The target is a gamma-butyrobetaine hydroxylase-like N-terminal domain-containing protein from Chloroflexota.

Target sequence: MMNMDRRSTQPPKPANITVDRNSGYLRITWLDGHVSDYSLQWVRSHCPCATCREERRVAALDTDPLRLHSGPPPSTQVAGAELVGNYALRLRWSDGHDSGIFSFEALRRSCPCAACNPDGPPPFLPDY

Starting nanobody, numbered sequentially along the chain: EVQLVESGGGLVQAGGSLRLSCVASGIIRVFIHMAWYRQPPGNERDWVATIFFDELNYADSVKGRFTVSRDNAKNTLYLQMNSLEPEDTATYYCWDKYLKIWGQGTLVTVSS

Co-folded model of the target and the binder:
């Protein structure tokens, strides 16, 4: 259960954040020089907002392939990105969804590279 | 490709004010570590101010007169310049510390 040093006096901070719509990646270069490349599809499908988490929880309980989804499918195109204080990133998707707050701590923990997460990245919120 | 474009320069009387803007184009980019520099005529570029997240630092010659701010949602960095002096005459550049790229510059002329 213990993922990181609880005595850390400095949360991870990015040096650079870019979104490349053509390649479909969010790239974060951290101050320590580590680079994390997140698929935008993965980021959207793991949005940590309450609505998206509830939709995933409900969908996991329902195996009916004929179930109709309410509304259009989520966009994986990013329309904007901004800092939330000095601790998080908010993404605005082209379909208007903007309620996901991605803390830098969660983004760093969920780096998809093999060194950080050899079995694949965890979702942004633990214990889900 | 990312380009930085400054605007807002012009001719102003001593004691006046100007606000410069720097915008990014191309890919979506969050401004994290940015700076303003200026190049007086015939001189080297001099550091003016730096912003890193919410940390602001200013050259002594501009402290109290210049203020940096940004709007990351619009990819815009601002330099508010008050109490301008003729010695502030320069081409002003924004600089992205990570990408190591400059904008094209905007000329500020302060007449006595």
């Amino acid at each position: 259960m213990m993922n990181m040093d609880r005595r850390s006096t400095q949360p991870p901070k990015p040096a650079n954040i870019t979104v490349d719509r053509n390649s479909g990646y969010l790239r974060i270069t951290w101050l320590d020089g580590h680079v994390s490349d997140y698929s935008l599809q993965w980021v959207r499908s793991h949005c940590p907002c309450a609505t998206c988490r509830e939709e995933r929880r409900v969908a996991a309980l329902d195996t009916d392939p004929l179930r109709l989804h309410s509304g259009p499918p989520p966009s994986t195109q990013v329309a904007g990105a901004e800092l939330v204080g000095n601790y998080a990133l908010r993404l605005r998707w082209s379909d208007g969804h903007d309620s996901g707050i991605f803390s830098f701590e969660a983004l760093r923990r969920s780096c998809p590279c093999a060194a950080c997460n050899p079995d694949g990245p965890p979702p942004f919120l633990p214990d889900y | 490709e990312v380009q930085l474009v400054e605007s807002g320069g012009g001719l102003v009387q001593a004691g006046g004010s100007l606000r410069l803007s720097c915008v990014a184009s191309g890919i979506i980019r969050v401004f994290i570590h940015m700076a303003w520099y200026r190049q007086p005529p015939g001189n080297e570029r001099d550091w003016v101010a730096t912003i890193f997240f919410d940390e602001l630092n200013y050259a002594d010659s501009v402290k109290g007169r210049f203020t940096v701010s940004r709007d990351n949602a619009k990819n815009t960095l601002y330099l508010q310049m008050n109490s301008l002096e003729p010695e502030d005459t320069a081409t002003y550049y924004c600089w992205d510390k990570y990408l190591k790229i400059w904008g094209q510059g905007t000329l500020v002329t302060v007449s006595s």

All structures and binding effects here are computed, and only experiments could confirm them.

Problem: Is the I32T variant, in CDR1, worth pursuing for binding?

Solution: No, it is predicted to bind worse. The binder's Ile32 lies against the target's Pro14, Ala15, Asn16 and Ile17. Threonine trades all that packing for a hydrogen bond to the Ala15 backbone, while the binder's Asp54 picks up contact with the target's Asn86. The polar bond probably cannot repay the lost hydrophobic cover, and the starting design remains the running best.

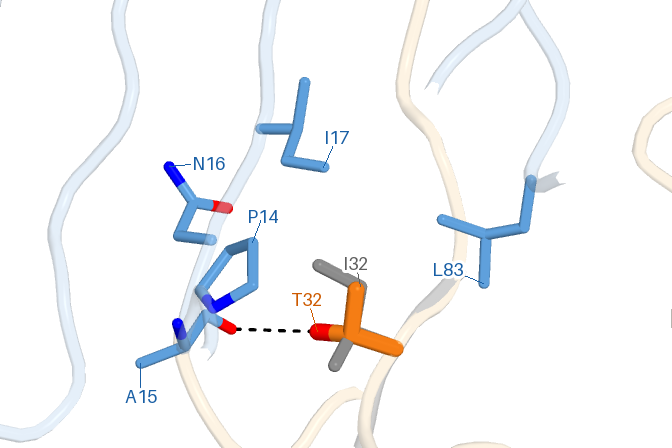
I32T beside the target's Pro14, Ala15, Asn16 and Ile17, with the old side chain gray, the new one orange and target residues blue. Only one of the repeated predictions is pictured each time, with dashes for its possible hydrogen bonds; a bond that most other predictions lack is treated as absent in the text.

Problem: Is complex formation with the target favoured or disfavoured by I28V in CDR1?

Solution: Neither; predicted formation is essentially unaffected. Ile28 makes a backbone hydrogen bond with the target's Val19 and touches Val19, Arg21, Val78, Ala79 and Gly80. Valine, one carbon smaller, keeps only the packing on Val19 and Gly80. The contacts do not explain why this costs so little. Ile28 stays.

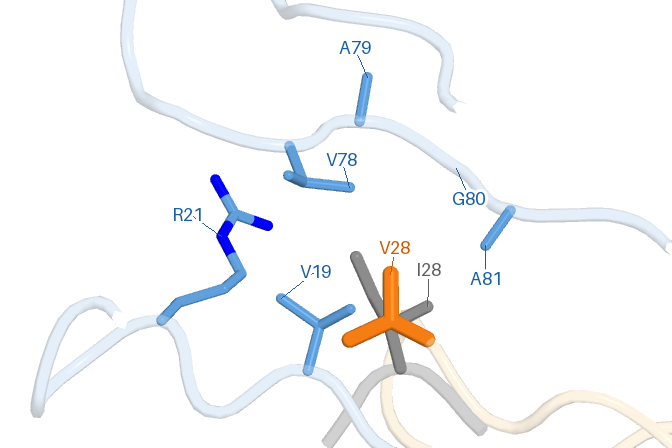
I28V with the target's Val19, Arg21, Val78, Ala79 and Gly80.

Problem: Would F53N, in CDR2, be a gain or a loss for binding to the target?

Solution: A large predicted loss. The Phe53 ring rests against the target's Lys13, Pro14, Leu83, Asn86 and Phe104, whereas asparagine finds no lasting contact. A new hydrogen bond from the binder's Asn75 to the target's Ala81 backbone does not rescue the variant. A small polar side chain seems unable to fill this partly hydrophobic site, so Phe53 stays.

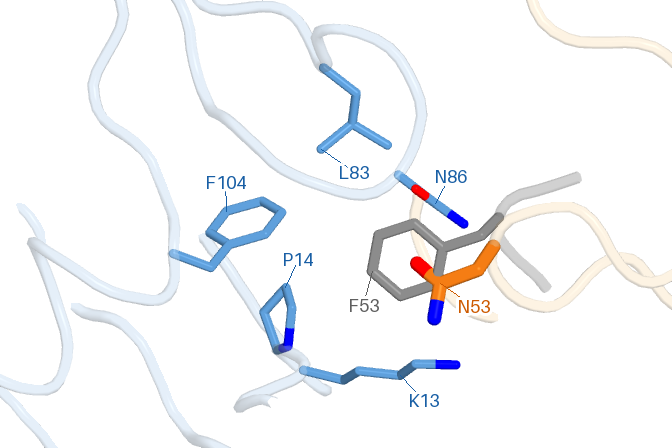
F53N among the target's Lys13, Pro14, Leu83, Asn86 and Phe104.

Problem: Does the F52R variant, in CDR2, outperform the running best at binding?

Solution: No, it is predicted to underperform and is dropped. Phe52 leans on the target's Leu31, which arginine only grazes. Elsewhere, the backbone of the binder's Ala73 gains a hydrogen bond to the target's Arg92. A long, charged side chain may be a poor neighbour for leucine.

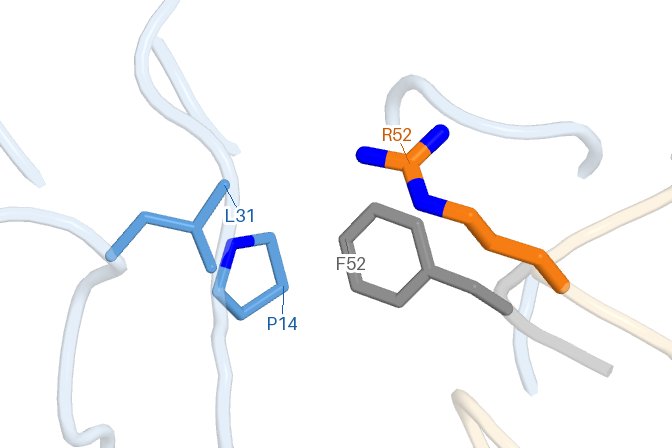
F52R near the target's Pro14 and Leu31.

Problem: If I introduce F52H at the same position, does binding go down?

Solution: No, predicted binding holds steady. Histidine makes no persistent target contact, and the Ala73 bond to Arg92 appears again. The binder's Ile28 also lets go of the target's Ala79, and Phe53 of Lys13. Since the Leu31 contact can go without penalty, arginine's trouble more likely lies in its charge or length. Phe52 is retained.

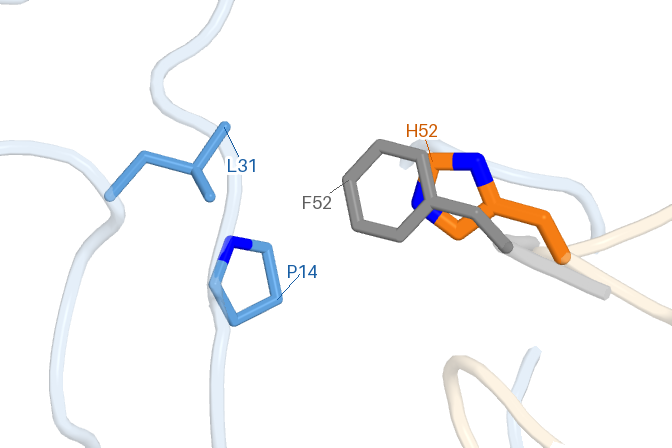
F52H near the target's Pro14 and Leu31.

Problem: How would V30L, in CDR1, change the interaction with the target?

Solution: It likely wouldn't change its predicted strength. Both residues share a backbone hydrogen bond with the target's Ile17 and pack against Ile17, Ala81 and Leu83. The longer leucine also reaches Glu82 and Leu89, but the binder's Ile28 loses the target's Ala79. This hydrophobic patch appears to accept either size, and Val30 stays.

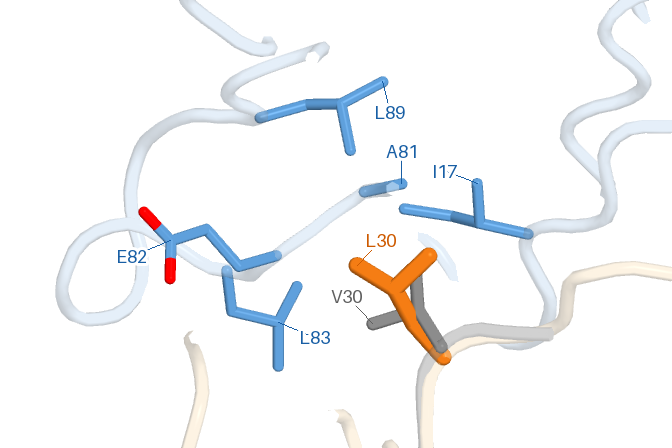
V30L with the target's Ile17, Ala81, Glu82, Leu83 and Leu89.

Problem: Is the F53Y variant, in CDR2, worth pursuing for binding?

Solution: Yes, it is predicted to bind better and becomes the running best. Tyrosine keeps the ring's contacts with the target's Lys13, Leu83 and Asn86. It gives up packing on Pro14 and Phe104 but forms a hydrogen bond to the Pro14 backbone. The added hydroxyl probably helps by supplying a polar anchor while preserving the aromatic surface.

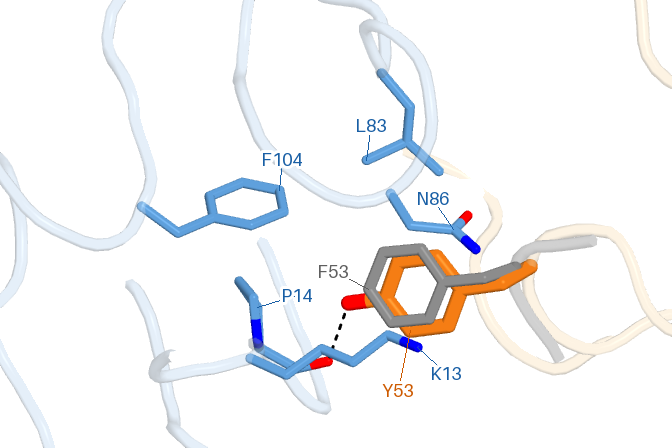
F53Y among the target's Lys13, Pro14, Leu83, Asn86 and Phe104.

Problem: Is complex formation favoured or disfavoured by I27V in CDR1?

Solution: Neither, according to the prediction. Isoleucine and valine both sit against the target's Thr18, suggesting that the shorter branched side chain is enough for this contact. The running best keeps Ile27.

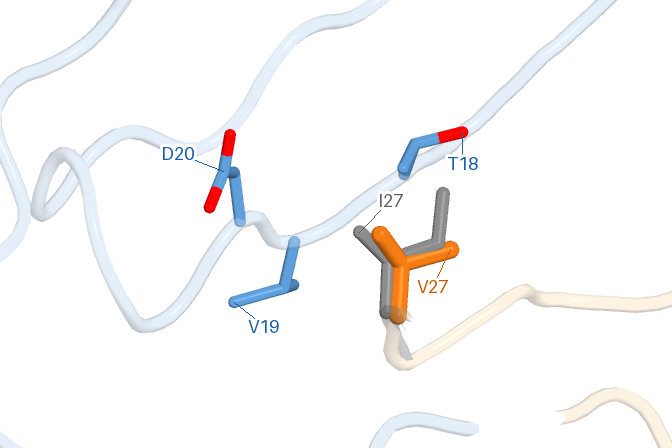
I27V beside the target's Thr18, Val19 and Asp20.

Problem: Would Y53V, in CDR2, be a gain or a loss for binding?

Solution: A large loss in predicted binding. Valine touches only the target's Asn86, surrendering Lys13, Leu83 and the hydrogen bond to Pro14. With both asparagine and valine faring so poorly, the site seems to need the reach and flat face of a ring; hydrophobicity alone is not enough. Tyr53 stays.

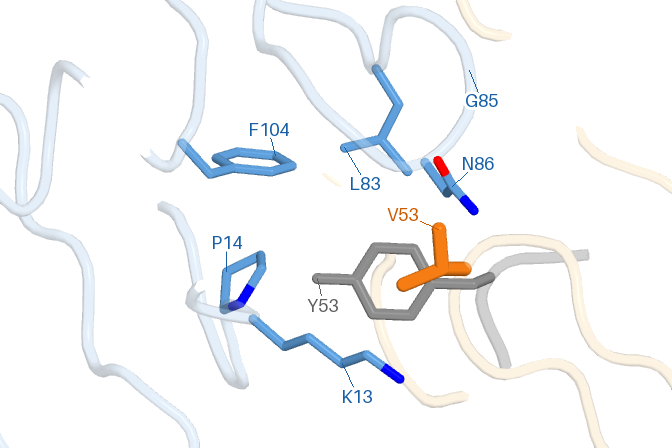
Y53V with the target's Lys13, Pro14, Leu83, Asn86 and Phe104.

Problem: Does the D54N variant, in CDR2, outperform the running best at binding?

Solution: No, they are predicted to perform alike. Aspartate and its neutral counterpart asparagine each form a hydrogen bond to the target's Asn86, so the negative charge appears dispensable. Asp54 is kept.

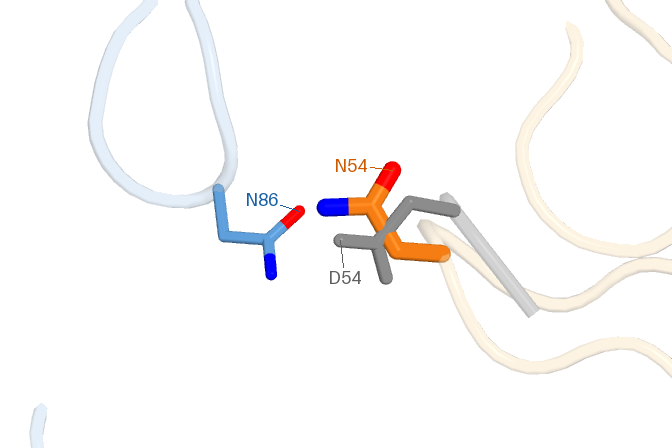
D54N beside the target's Asn86.

Problem: If I introduce R29Y in CDR1, does binding go down?

Solution: No, it holds steady in the prediction. Tyrosine preserves arginine's hydrogen bond to the target's Asn16 and adds packing on Thr18, while the binder's Ile28 gains contact with the target's Ala81. These additions bring no clear benefit, and the replacement is not adopted.

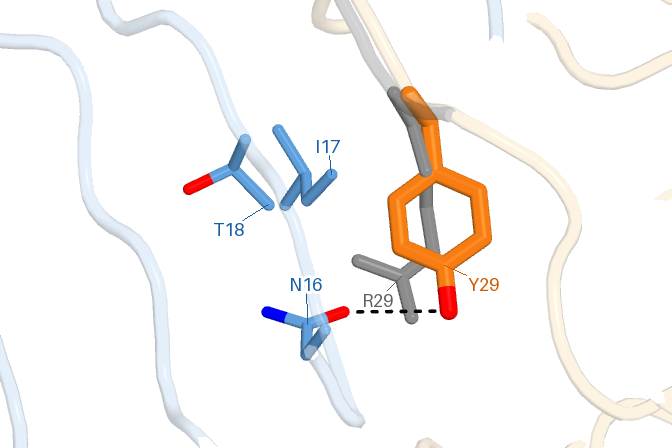
R29Y with the target's Asn16, Ile17 and Thr18.

Problem: How would Y98L, in CDR3, change the interaction with the target?

Solution: It is predicted to weaken it. Tyr98 lies over the target's Ala15 and Asn16 and makes a hydrogen bond to Thr29. Leucine holds on to Ala15 alone. A purely hydrophobic side chain may be ill suited to this fairly polar surface, so Tyr98 stays.

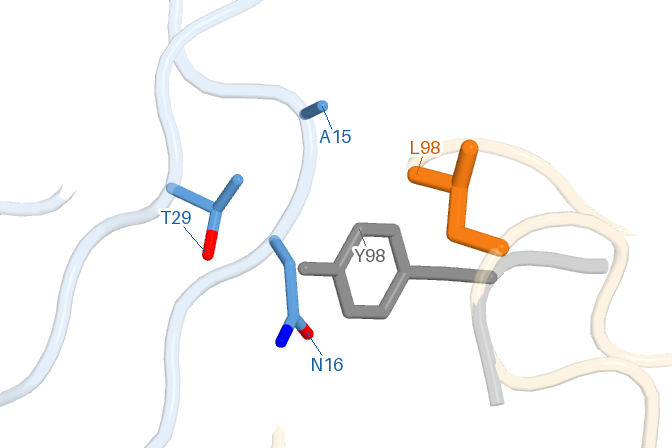
Y98L near the target's Ala15, Asn16 and Thr29.

Problem: Is the F31S variant, in CDR1, worth pursuing for binding?

Solution: Not for binding, which is predicted to be about the same. Phe31 only brushes the target's Leu83, and serine has no regular partner, though the binder's Val30 gains contact with the target's Glu82. The ring apparently contributes little to the interface. The running best is unchanged.

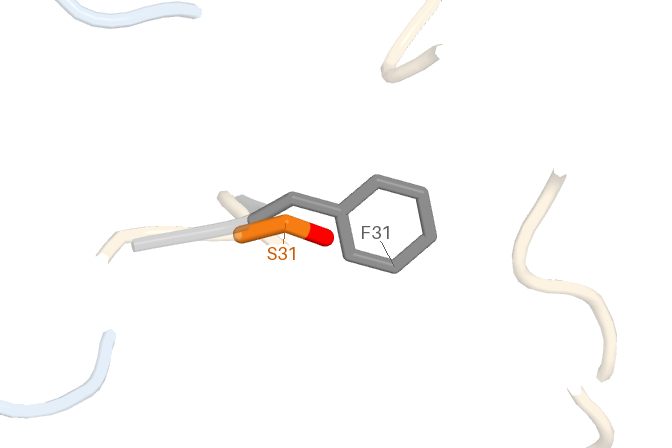
F31S, with no target residue close enough to be drawn.

Problem: Is complex formation favoured or disfavoured by D54S in CDR2?

Solution: Neither; the computed outcome is much the same. Serine's hydroxyl can stand in for the carboxylate, and the hydrogen bond to the target's Asn86 survives. As with asparagine, a small polar side chain seems sufficient. Asp54 remains.

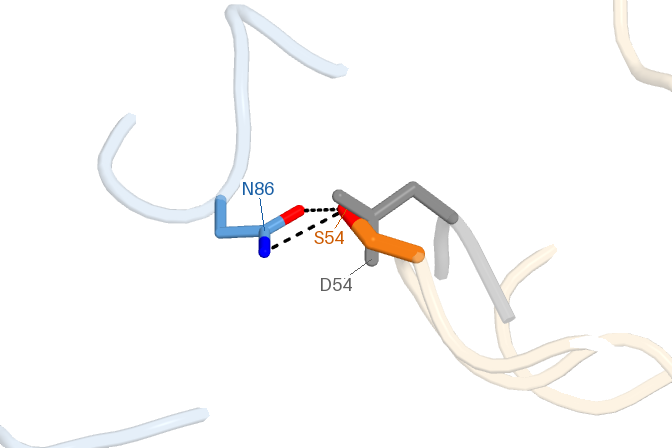
D54S beside the target's Asn86.

Problem: Would R29K, in CDR1, be a gain or a loss for binding?

Solution: A predicted gain, and it joins F53Y in the running best. Lysine keeps the positive charge and the hydrogen bond to the target's Asn16, and adds packing on Thr18. Tyrosine makes those same contacts without a gain, so they cannot explain the result alone. Lysine's slimmer, flexible chain may simply fit better.

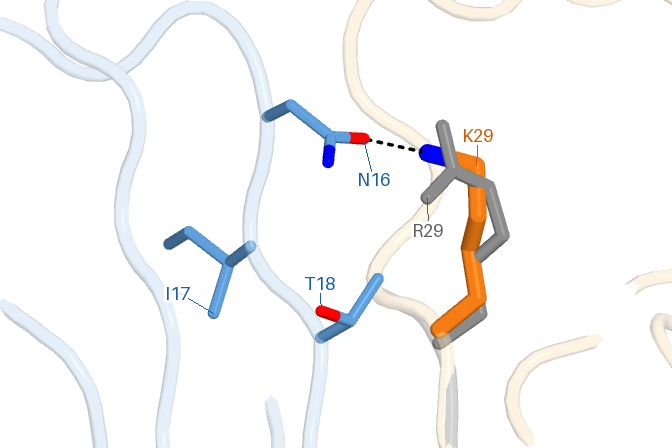
R29K with the target's Asn16, Ile17 and Thr18.

Problem: Does the Y98E variant, in CDR3, outperform the running best at binding?

Solution: No, their predicted binding is similar. In this background Tyr98 packs against the target's Ala15, Asn16 and Thr29, and glutamate retains the first two. Leucine loses Asn16 as well and fares worse, which suggests that a polar side chain reaching Asn16 matters more than the ring. Tyr98 is kept.

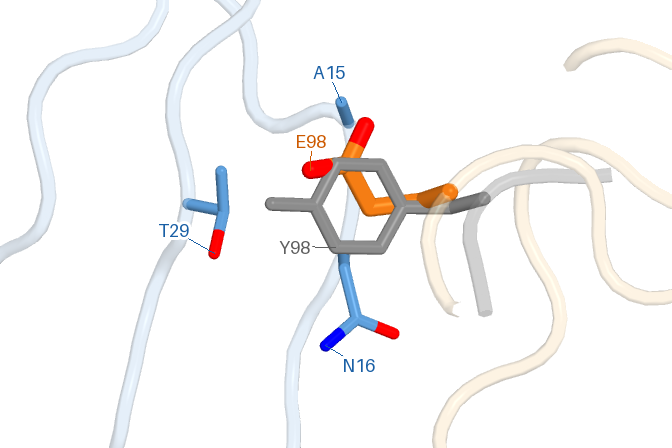
Y98E near the target's Ala15, Asn16 and Thr29.

The best design overall carries R29K+F53Y and is predicted to bind far better than the starting nanobody, with a confidently modelled interface.

Final sequence: EVQLVESGGGLVQAGGSLRLSCVASGIIKVFIHMAWYRQPPGNERDWVATIFYDELNYADSVKGRFTVSRDNAKNTLYLQMNSLEPEDTATYYCWDKYLKIWGQGTLVTVSS

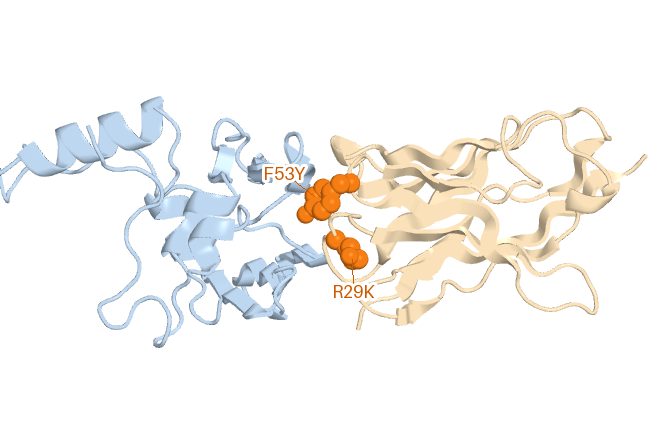
The final complex, with the target pale blue, the binder pale orange and the side chains that differ from the start as orange spheres.

The predictions favour a binder that lays CDR1 along the target's strand from Ala15 to Asp20, with backbone hydrogen bonds from the binder's Ile28 to Val19 and from Val30 to Ile17. Branched hydrophobic side chains suit binder positions 27, 28 and 30, with some freedom in size. Position 32 prefers isoleucine to threonine, and lysine does best of the residues tried at 29, facing the target's Asn16 and Thr18.

In CDR2, position 53 is the most sensitive. The predictions favour an aromatic ring against the target's Lys13, Leu83 and Asn86, especially tyrosine with its bond to the Pro14 backbone. Position 54 accepts several small polar partners for Asn86, and position 98 in CDR3 does equally well with tyrosine or glutamate beside Ala15 and Asn16. The predicted choices to avoid are small side chains at 53 above all, then threonine at 32, arginine at 52 and leucine at 98.